Scientist: The site on this ArsR family transcriptional regulator from Candidatus Lokiarchaeota mixes oily side chains with charges of both signs, across helices and loops. How does an antibody Fv cover the nonpolar patches while accommodating the polar groups between them?

The target sequence is MHRTNMKLENLRLDLLKALSDETRLKLLEFLRHGNEICVCDIEKVFDKTQSTLSRHLKTLTQAGILESRRDGNKKLFKVKDTQIFKLLAVVDNLIKRNERFKKIVELQQKI

The starting Fv is VH: QVQLVESGGGVVQPGGSLRLSCAASGFTFSDYHMHWVRQVPGKGLEWVAIIWYDGSKKYYADSVQGRFTISRDNSKKTLFLRMNSLRAEDTAVYYCAKQAKGGNDFDYWGQGTLVTVSS VL: DIQMTQSPSTLSASVGDRVTITCRASQGIDFYLAWYQQKPGKAPKLLIYKVIFLHSGVPSRFSGSGSGTEFTLTITSLQPEDFATYYCQQDLALFTFGQGTKVEIK

Structure prediction before any mutation:
């Protein structure tokens, strides 16, 4: 990462890019409860390879969305700051301003 | 410590009305979506209704839409179900249930109250 | 709208057995799947949420797996207190329960 990536614009972009992926958004919802889990257990639920999931988890961690710690031979991941879900809630609120999507958002929006 | 206690069940004739209550304690009631779920004795579970934590949204199963009204009083930590135009098929044990934090699962349930609709 | 189908409807087993219960959704539900246990005369209790997470106090002999439309609940080394009815539930689009699986003593 170059020093020019410390501009607010670049940091903002890095965060938004980390969120702009179907698998990464699903991983966030999966971890919403504050639960902590290894890639091996995520693999039981997501029909993706361990290497694919590890890349997604790394991307979310490097963006400051997840954090990790070692527990023996396992690396455990969890959401670092629940503020990310407030951001997603704002995104959902913008989406539901379109009447076409309002009911879908209301039925599926989380607290 | 979380406790949900339903009341107001009883015997009622078809076409009649009944109001169920659920008293909540051991958690911040106004932070959580609440549900009613029913079970015909000896049969499976059927979700009935949800109300948002702040009362702003309500959704119902198709089987009760237009006849049942879910409501809440956050100051009294109480959930309600007003049932109108009752039918024999509404006979069931009615449970109130708390939605989990950050998820859609029902982590705590009351003991249930029996509603019998018969002539 | 999303239908949940459990199999088997009834299962006879002995203490110590490994038990597997299957739940199928009529369309994809990602990981929005929970399992509940209900004993006669009692309210249901949450066992597992989001397919694999054990609710507080649930013994580790319970486990879940699956994705998309097909999910399983496994009990390793069945105990006397595990004879009960088990329900799966989708929680992606409102809520739908499976019809239940009764686990009986053989």

Colleague: We can follow that through variants, each compared with the working design, the best so far. All structures and binding outcomes here are computed, with no affinity measurements behind them. HC and LC mark the heavy and light chains, each numbered sequentially.

Scientist: Is LC Y49N likely to reinforce the interaction?

Colleague: No, it is likely left as is. This framework tyrosine rests against target His33, whereas asparagine finds no lasting partner. HC Gly102 gains a backbone hydrogen bond to that histidine, which may compensate. We keep tyrosine.

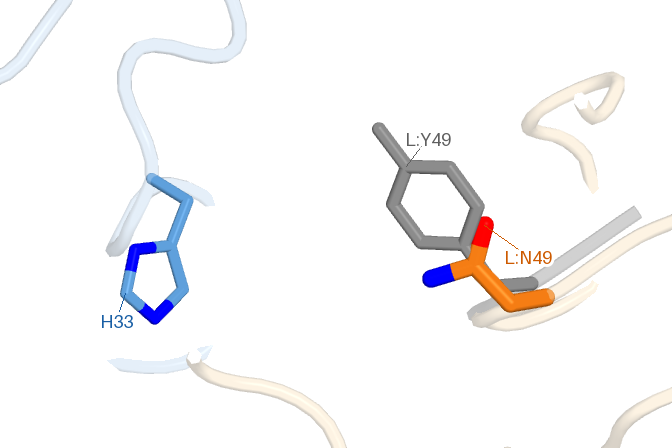
LC Y49N beside target His33, with the old side chain gray, the new one orange and target residues blue. Only one of the repeated predictions is pictured each time, with dashes for its possible hydrogen bonds; a bond that most other predictions lack is treated as absent in the text.

Scientist: Evaluate LC F53H: better binder, worse, or equivalent?

Colleague: A worse binder, by prediction. In CDR-L2, phenylalanine lies against target Phe30, Asn35 and Ile37. Histidine loses Asn35, and HC contacts with target Glu106 and Ile111 also disappear. A smaller, more polar ring probably suits this largely oily patch less well.

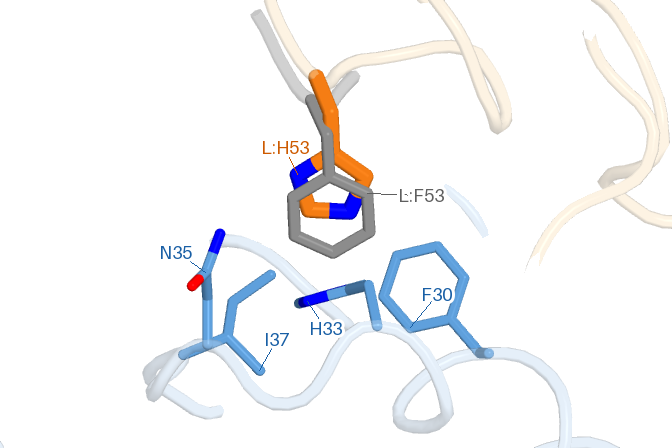
LC F53H with target Phe30, His33, Asn35 and Ile37.

Scientist: Does HC G102D damage binding?

Colleague: It doesn't; predicted binding is stable. The CDR-H3 glycine only grazes the target. Aspartate settles against target Arg32, but without a salt bridge, while HC Lys101 loses its backbone hydrogen bond to target His33. Gains and losses may cancel, and glycine stays.

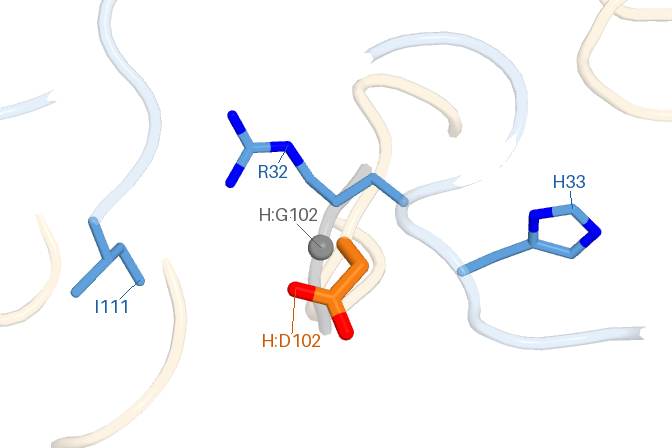
HC G102D with target Arg32, His33 and Ile111.

Scientist: In which direction does LC Y32F push binding?

Colleague: Nowhere; the prediction stays put. Removing the hydroxyl lets this CDR-L1 ring sit against target Glu29 and Lys110, which tyrosine only brushes. The closer fit brings no evident benefit, so it isn't adopted.

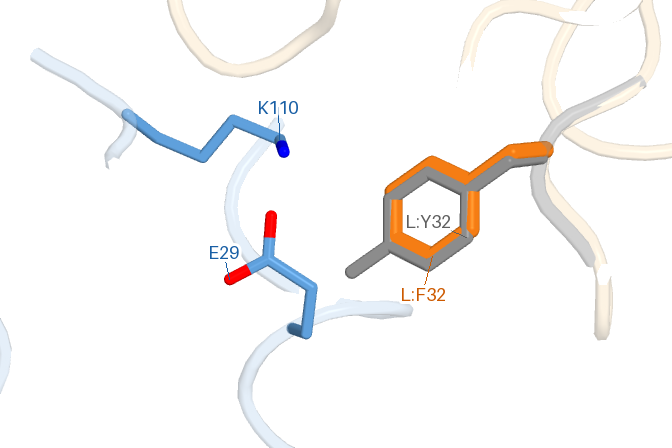
LC Y32F with target Glu29 and Lys110.

Scientist: Is LC I52L likely to strengthen the interaction?

Colleague: No, it probably makes little difference. Both isomers cover target Phe30 and Val45 from CDR-L2, with leucine trading target Asp41 for Ile37. Either hydrophobic shape seems adequate, and isoleucine remains.

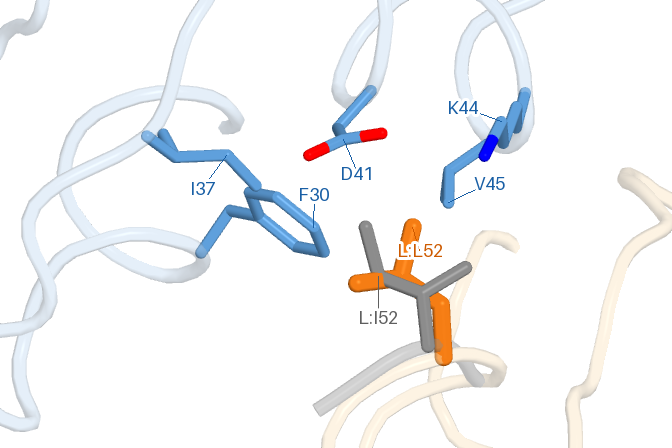
LC I52L with target Phe30, Ile37, Asp41 and Val45.

Scientist: How does LC Y49L compare with the working design?

Colleague: It is predicted to be equivalent. Leucine hardly reaches target His33, where tyrosine makes ring contact. Together with the asparagine result, this suggests that contact contributes little at this stage. We still have the starting design.

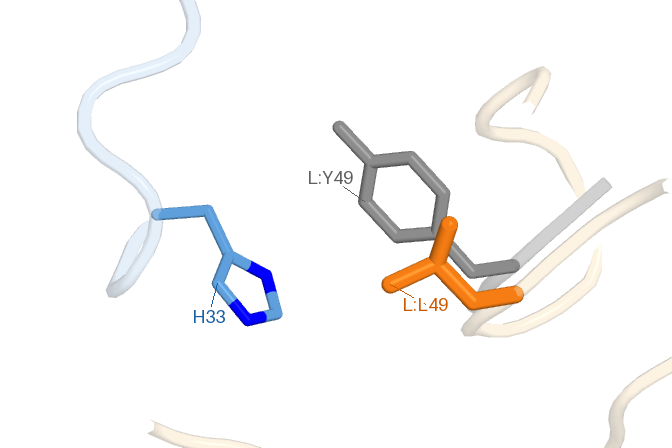
LC Y49L with target His33.

Scientist: Assess whether LC L92K/L94M harms binding.

Colleague: It doesn't; computed binding holds steady. In CDR-L3, Leu92 skims target Leu107 and Gln108, while lysine has no consistent contact. Methionine gives up Leu94's packing on target Leu107 and just grazes Ile111. The two effects can't be separated here, and the pair is set aside.

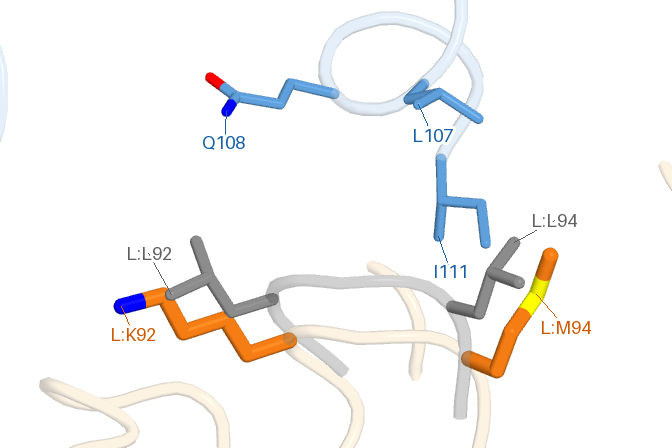
LC L92K/L94M with target Leu107, Gln108 and Ile111.

Scientist: Which way does HC K57S/G103I move binding?

Colleague: Upward, in the prediction. In CDR-H2, Lys57 touches target Glu106 but sits near the like charge of target Lys96. Serine removes that pairing and hydrogen-bonds to Glu106. In CDR-H3, isoleucine, like glycine, only brushes target His33, though LC Tyr49 gains a hydrogen bond there. Relieved repulsion is plausible, but neither change can take sole credit. Both enter the working design.

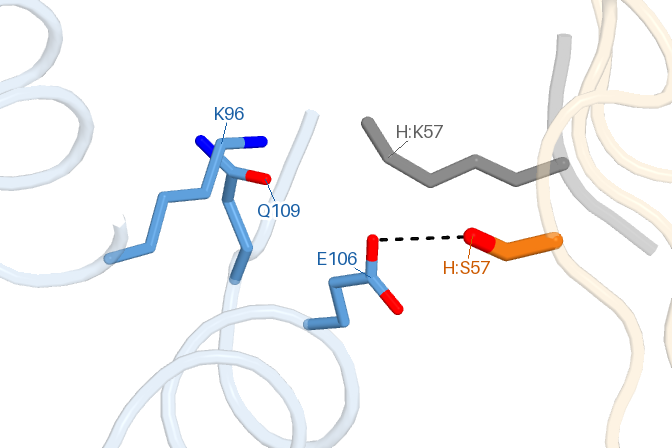
HC K57S with target Lys96, Glu106 and Gln109.

Scientist: Is the interaction likely to be reinforced by LC A93V?

Colleague: Yes, likely reinforced. Neither residue holds a steady target contact in this comparison, so direct packing doesn't explain it. However, HC His33 gains a hydrogen bond to the backbone of target Lys110. Branched valine may restrict CDR-L3 and help indirectly. We carry it forward.

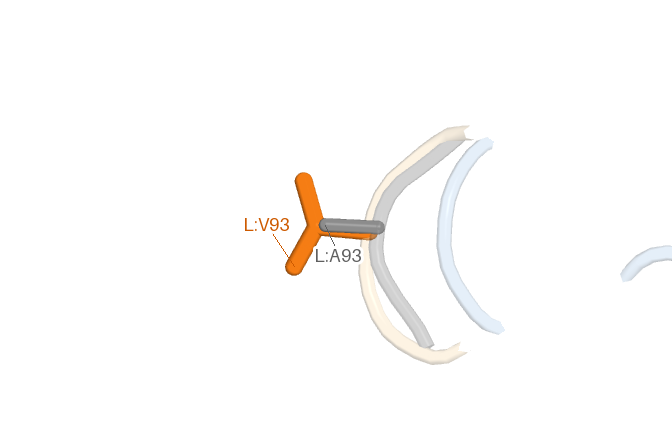
LC A93V, with no target residue close enough to draw.

Scientist: Is LC F95Y better, worse, or equivalent?

Colleague: Equivalent, as modelled. Either CDR-L3 ring lies against target Lys110, and the added hydroxyl makes no hydrogen bond to the target. The ring appears to be the useful part. Phenylalanine stays.

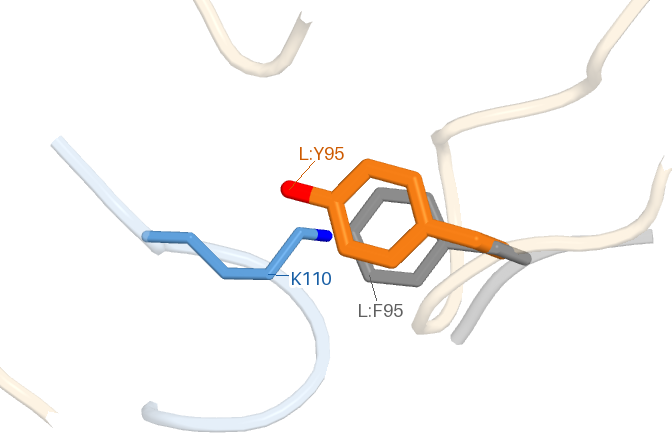
LC F95Y with target Lys110.

Scientist: Does HC Y59R hurt binding?

Colleague: It does; predicted binding suffers. This CDR-H2 tyrosine spans target Lys103, Glu106 and Leu107 and hydrogen-bonds to the glutamate. Arginine forms a salt bridge with Glu106 but abandons the other two, and HC His33 loses its hold on target Lys110. An exposed charge pair apparently cannot replace the ring's broad coverage.

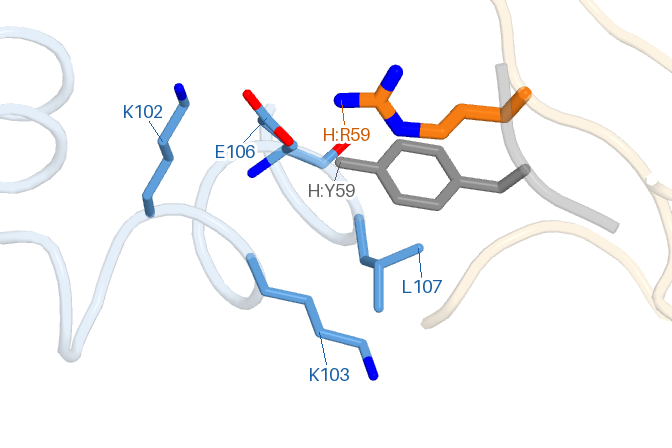
HC Y59R with target Lys102, Lys103, Glu106 and Leu107.

Scientist: Where does HC K101R take binding?

Colleague: Nowhere, according to the prediction. This CDR-H3 position hydrogen-bonds to target His33 through its backbone, which arginine does equally well. We leave lysine in place.

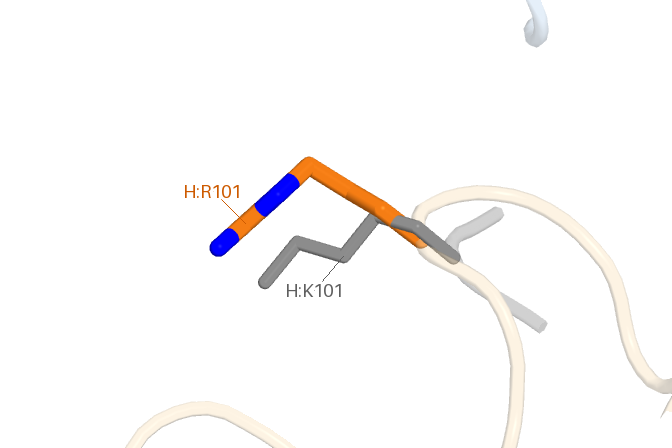
HC K101R, with no target residue near enough to show.

Scientist: Would LC F53V reinforce the interaction?

Colleague: No, it is likely undermined. Valine retains target Phe30 but cannot reach Asn35 or Ile37 as phenylalanine does. Since histidine also falls short, the patch seems to need both size and nonpolar character.

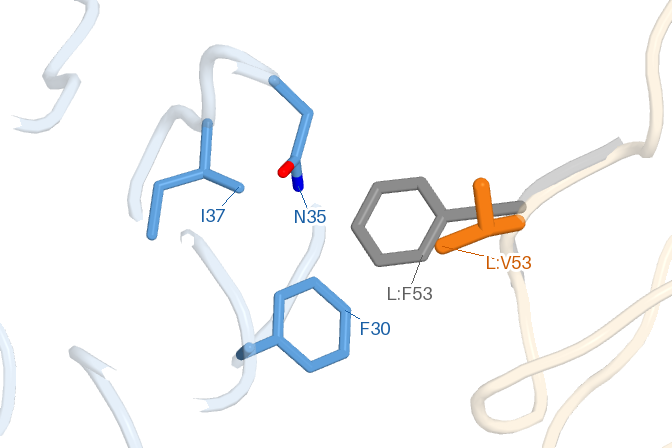
LC F53V with target Phe30, Asn35 and Ile37.

Scientist: Evaluate LC L92K on its own.

Colleague: A better binder, by prediction, and it joins the working design. Leucine and lysine both merely skim target Leu107, Gln108 and Lys110, so the contacts leave the gain unexplained. The earlier neutral pair included LC L94M and preceded the other adopted changes; either difference could matter.

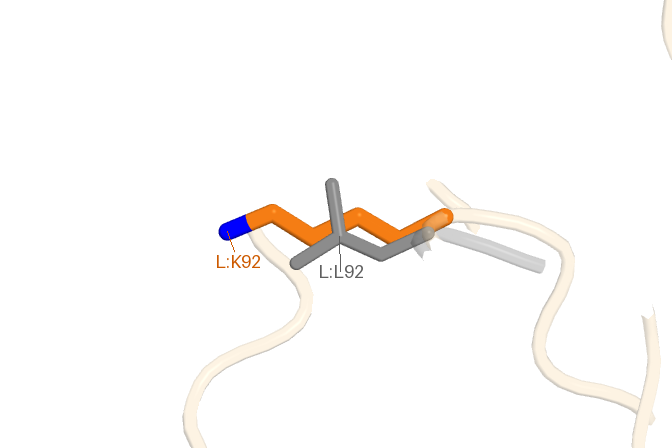
LC L92K, with no target residue close enough to draw.

Scientist: Assess whether LC D30N/L94F damages binding.

Colleague: It does; predicted binding suffers severely. In CDR-L1, neutral asparagine still touches target Lys26 but loses aspartate's salt bridge. Phenylalanine still meets target Leu107 but loses the backbone-to-backbone hydrogen bond that Leu94 makes in the working design. HC His33's bond to target Lys110 also goes. Either change, or both, could be responsible.

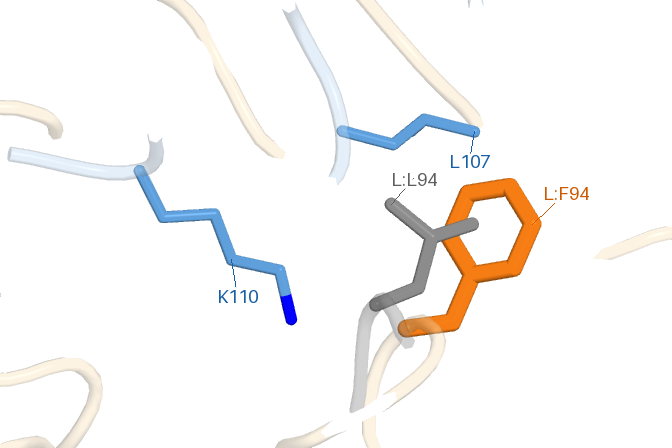
LC L94F with target Leu107 and Lys110.

Scientist: In which direction does HC W52Y/LC L94I push binding?

Colleague: Downward, as computed. The CDR-H2 tryptophan covers target Glu106 and Lys110. Tyrosine adds hydrogen bonds to the backbone of target Glu106 and Gln109 but leaves Lys110, as does HC Gln99. Isoleucine keeps the packing on target Leu107 without the backbone bond. The new bonds apparently don't repay these losses, though the blame can't be divided.

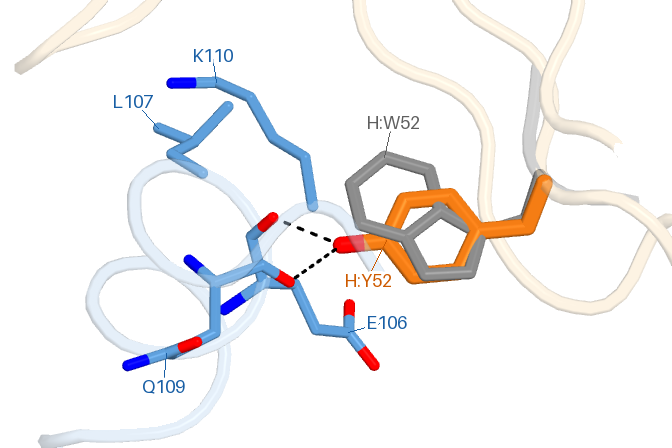
HC W52Y with target Glu106, Leu107, Gln109 and Lys110.

Scientist: Is HC I50V likely to strengthen the interaction?

Colleague: No, it likely weakens it. This CDR-H2 isoleucine only just reaches target Lys110, and valine, one carbon smaller, doesn't. HC His33 and Gln99 lose their hydrogen bonds to that lysine's backbone, and HC Trp52 loses its packing there. Isoleucine may support the neighbors that hold it.

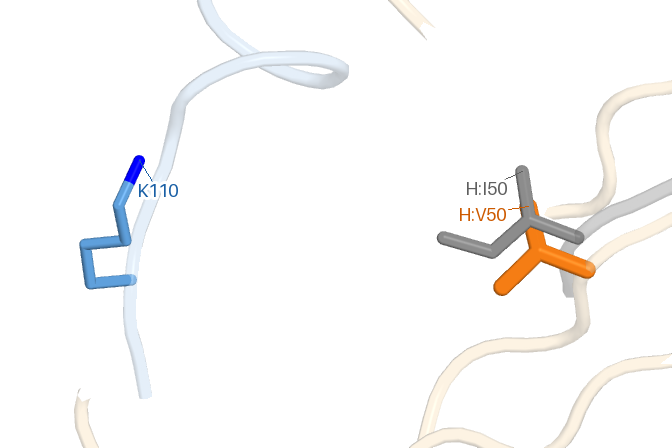
HC I50V with target Lys110.

Scientist: Does HC S57N make a better, worse, or equivalent binder?

Colleague: A worse one, in the prediction. Asparagine loses serine's hydrogen bond to target Glu106 and scarcely touches it, while HC His33 and Trp52 let go of target Lys110. Being neutral and polar seems insufficient; serine's short reach probably positions its donor better.

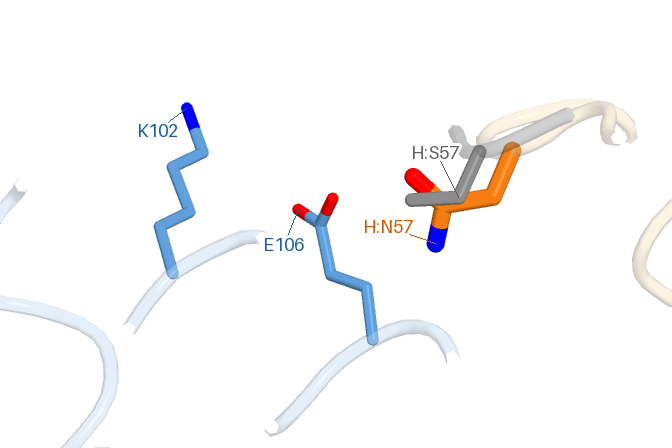
HC S57N with target Lys102 and Glu106.

Scientist: Which design comes out best overall?

Colleague: The one with HC K57S/G103I and LC L92K/A93V. It is predicted to bind far better than the start, with a confidently modelled interface in which HC Ile103 now rests on target His33 and LC Val93 on target Gln108.

Its sequence is VH: QVQLVESGGGVVQPGGSLRLSCAASGFTFSDYHMHWVRQVPGKGLEWVAIIWYDGSSKYYADSVQGRFTISRDNSKKTLFLRMNSLRAEDTAVYYCAKQAKGINDFDYWGQGTLVTVSS VL: DIQMTQSPSTLSASVGDRVTITCRASQGIDFYLAWYQQKPGKAPKLLIYKVIFLHSGVPSRFSGSGSGTEFTLTITSLQPEDFATYYCQQDKVLFTFGQGTKVEIK

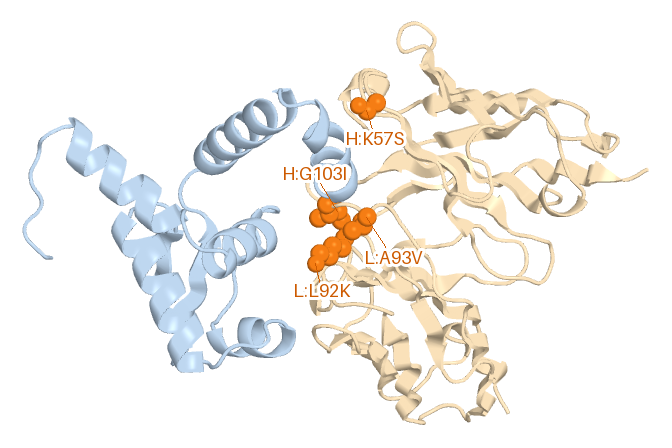
The final complex, with the target pale blue, the binder pale orange and side chains that differ from the start as orange spheres.

Scientist: So what does this target want from a binder?

Colleague: The predictions favor nonpolar coverage around target Phe30, Ile37 and Val45: a full phenyl ring at LC 53 and an aliphatic residue at LC 52, with LC Phe31 alongside. At target Glu106, they favor small HC Ser57 and broad HC Tyr59, both donating hydrogen bonds. Target Lys110 is best enclosed by HC Trp52 and an aromatic at LC 95, with HC Ile50 in support and HC His33 and Gln99 bonding to its backbone.

They also favor keeping LC Asp30 opposite target Lys26 and LC Leu94 against target Leu107, though neither is changed alone. LC Lys92 and Val93 help in the predictions for less clear reasons. Avoid a smaller or more polar residue at LC 53, trading HC Tyr59's ring for a salt bridge, and probably a positive charge near target Lys96. Above all, watch target Lys110, since several variants predicted to bind worse lose hydrogen bonds to its backbone.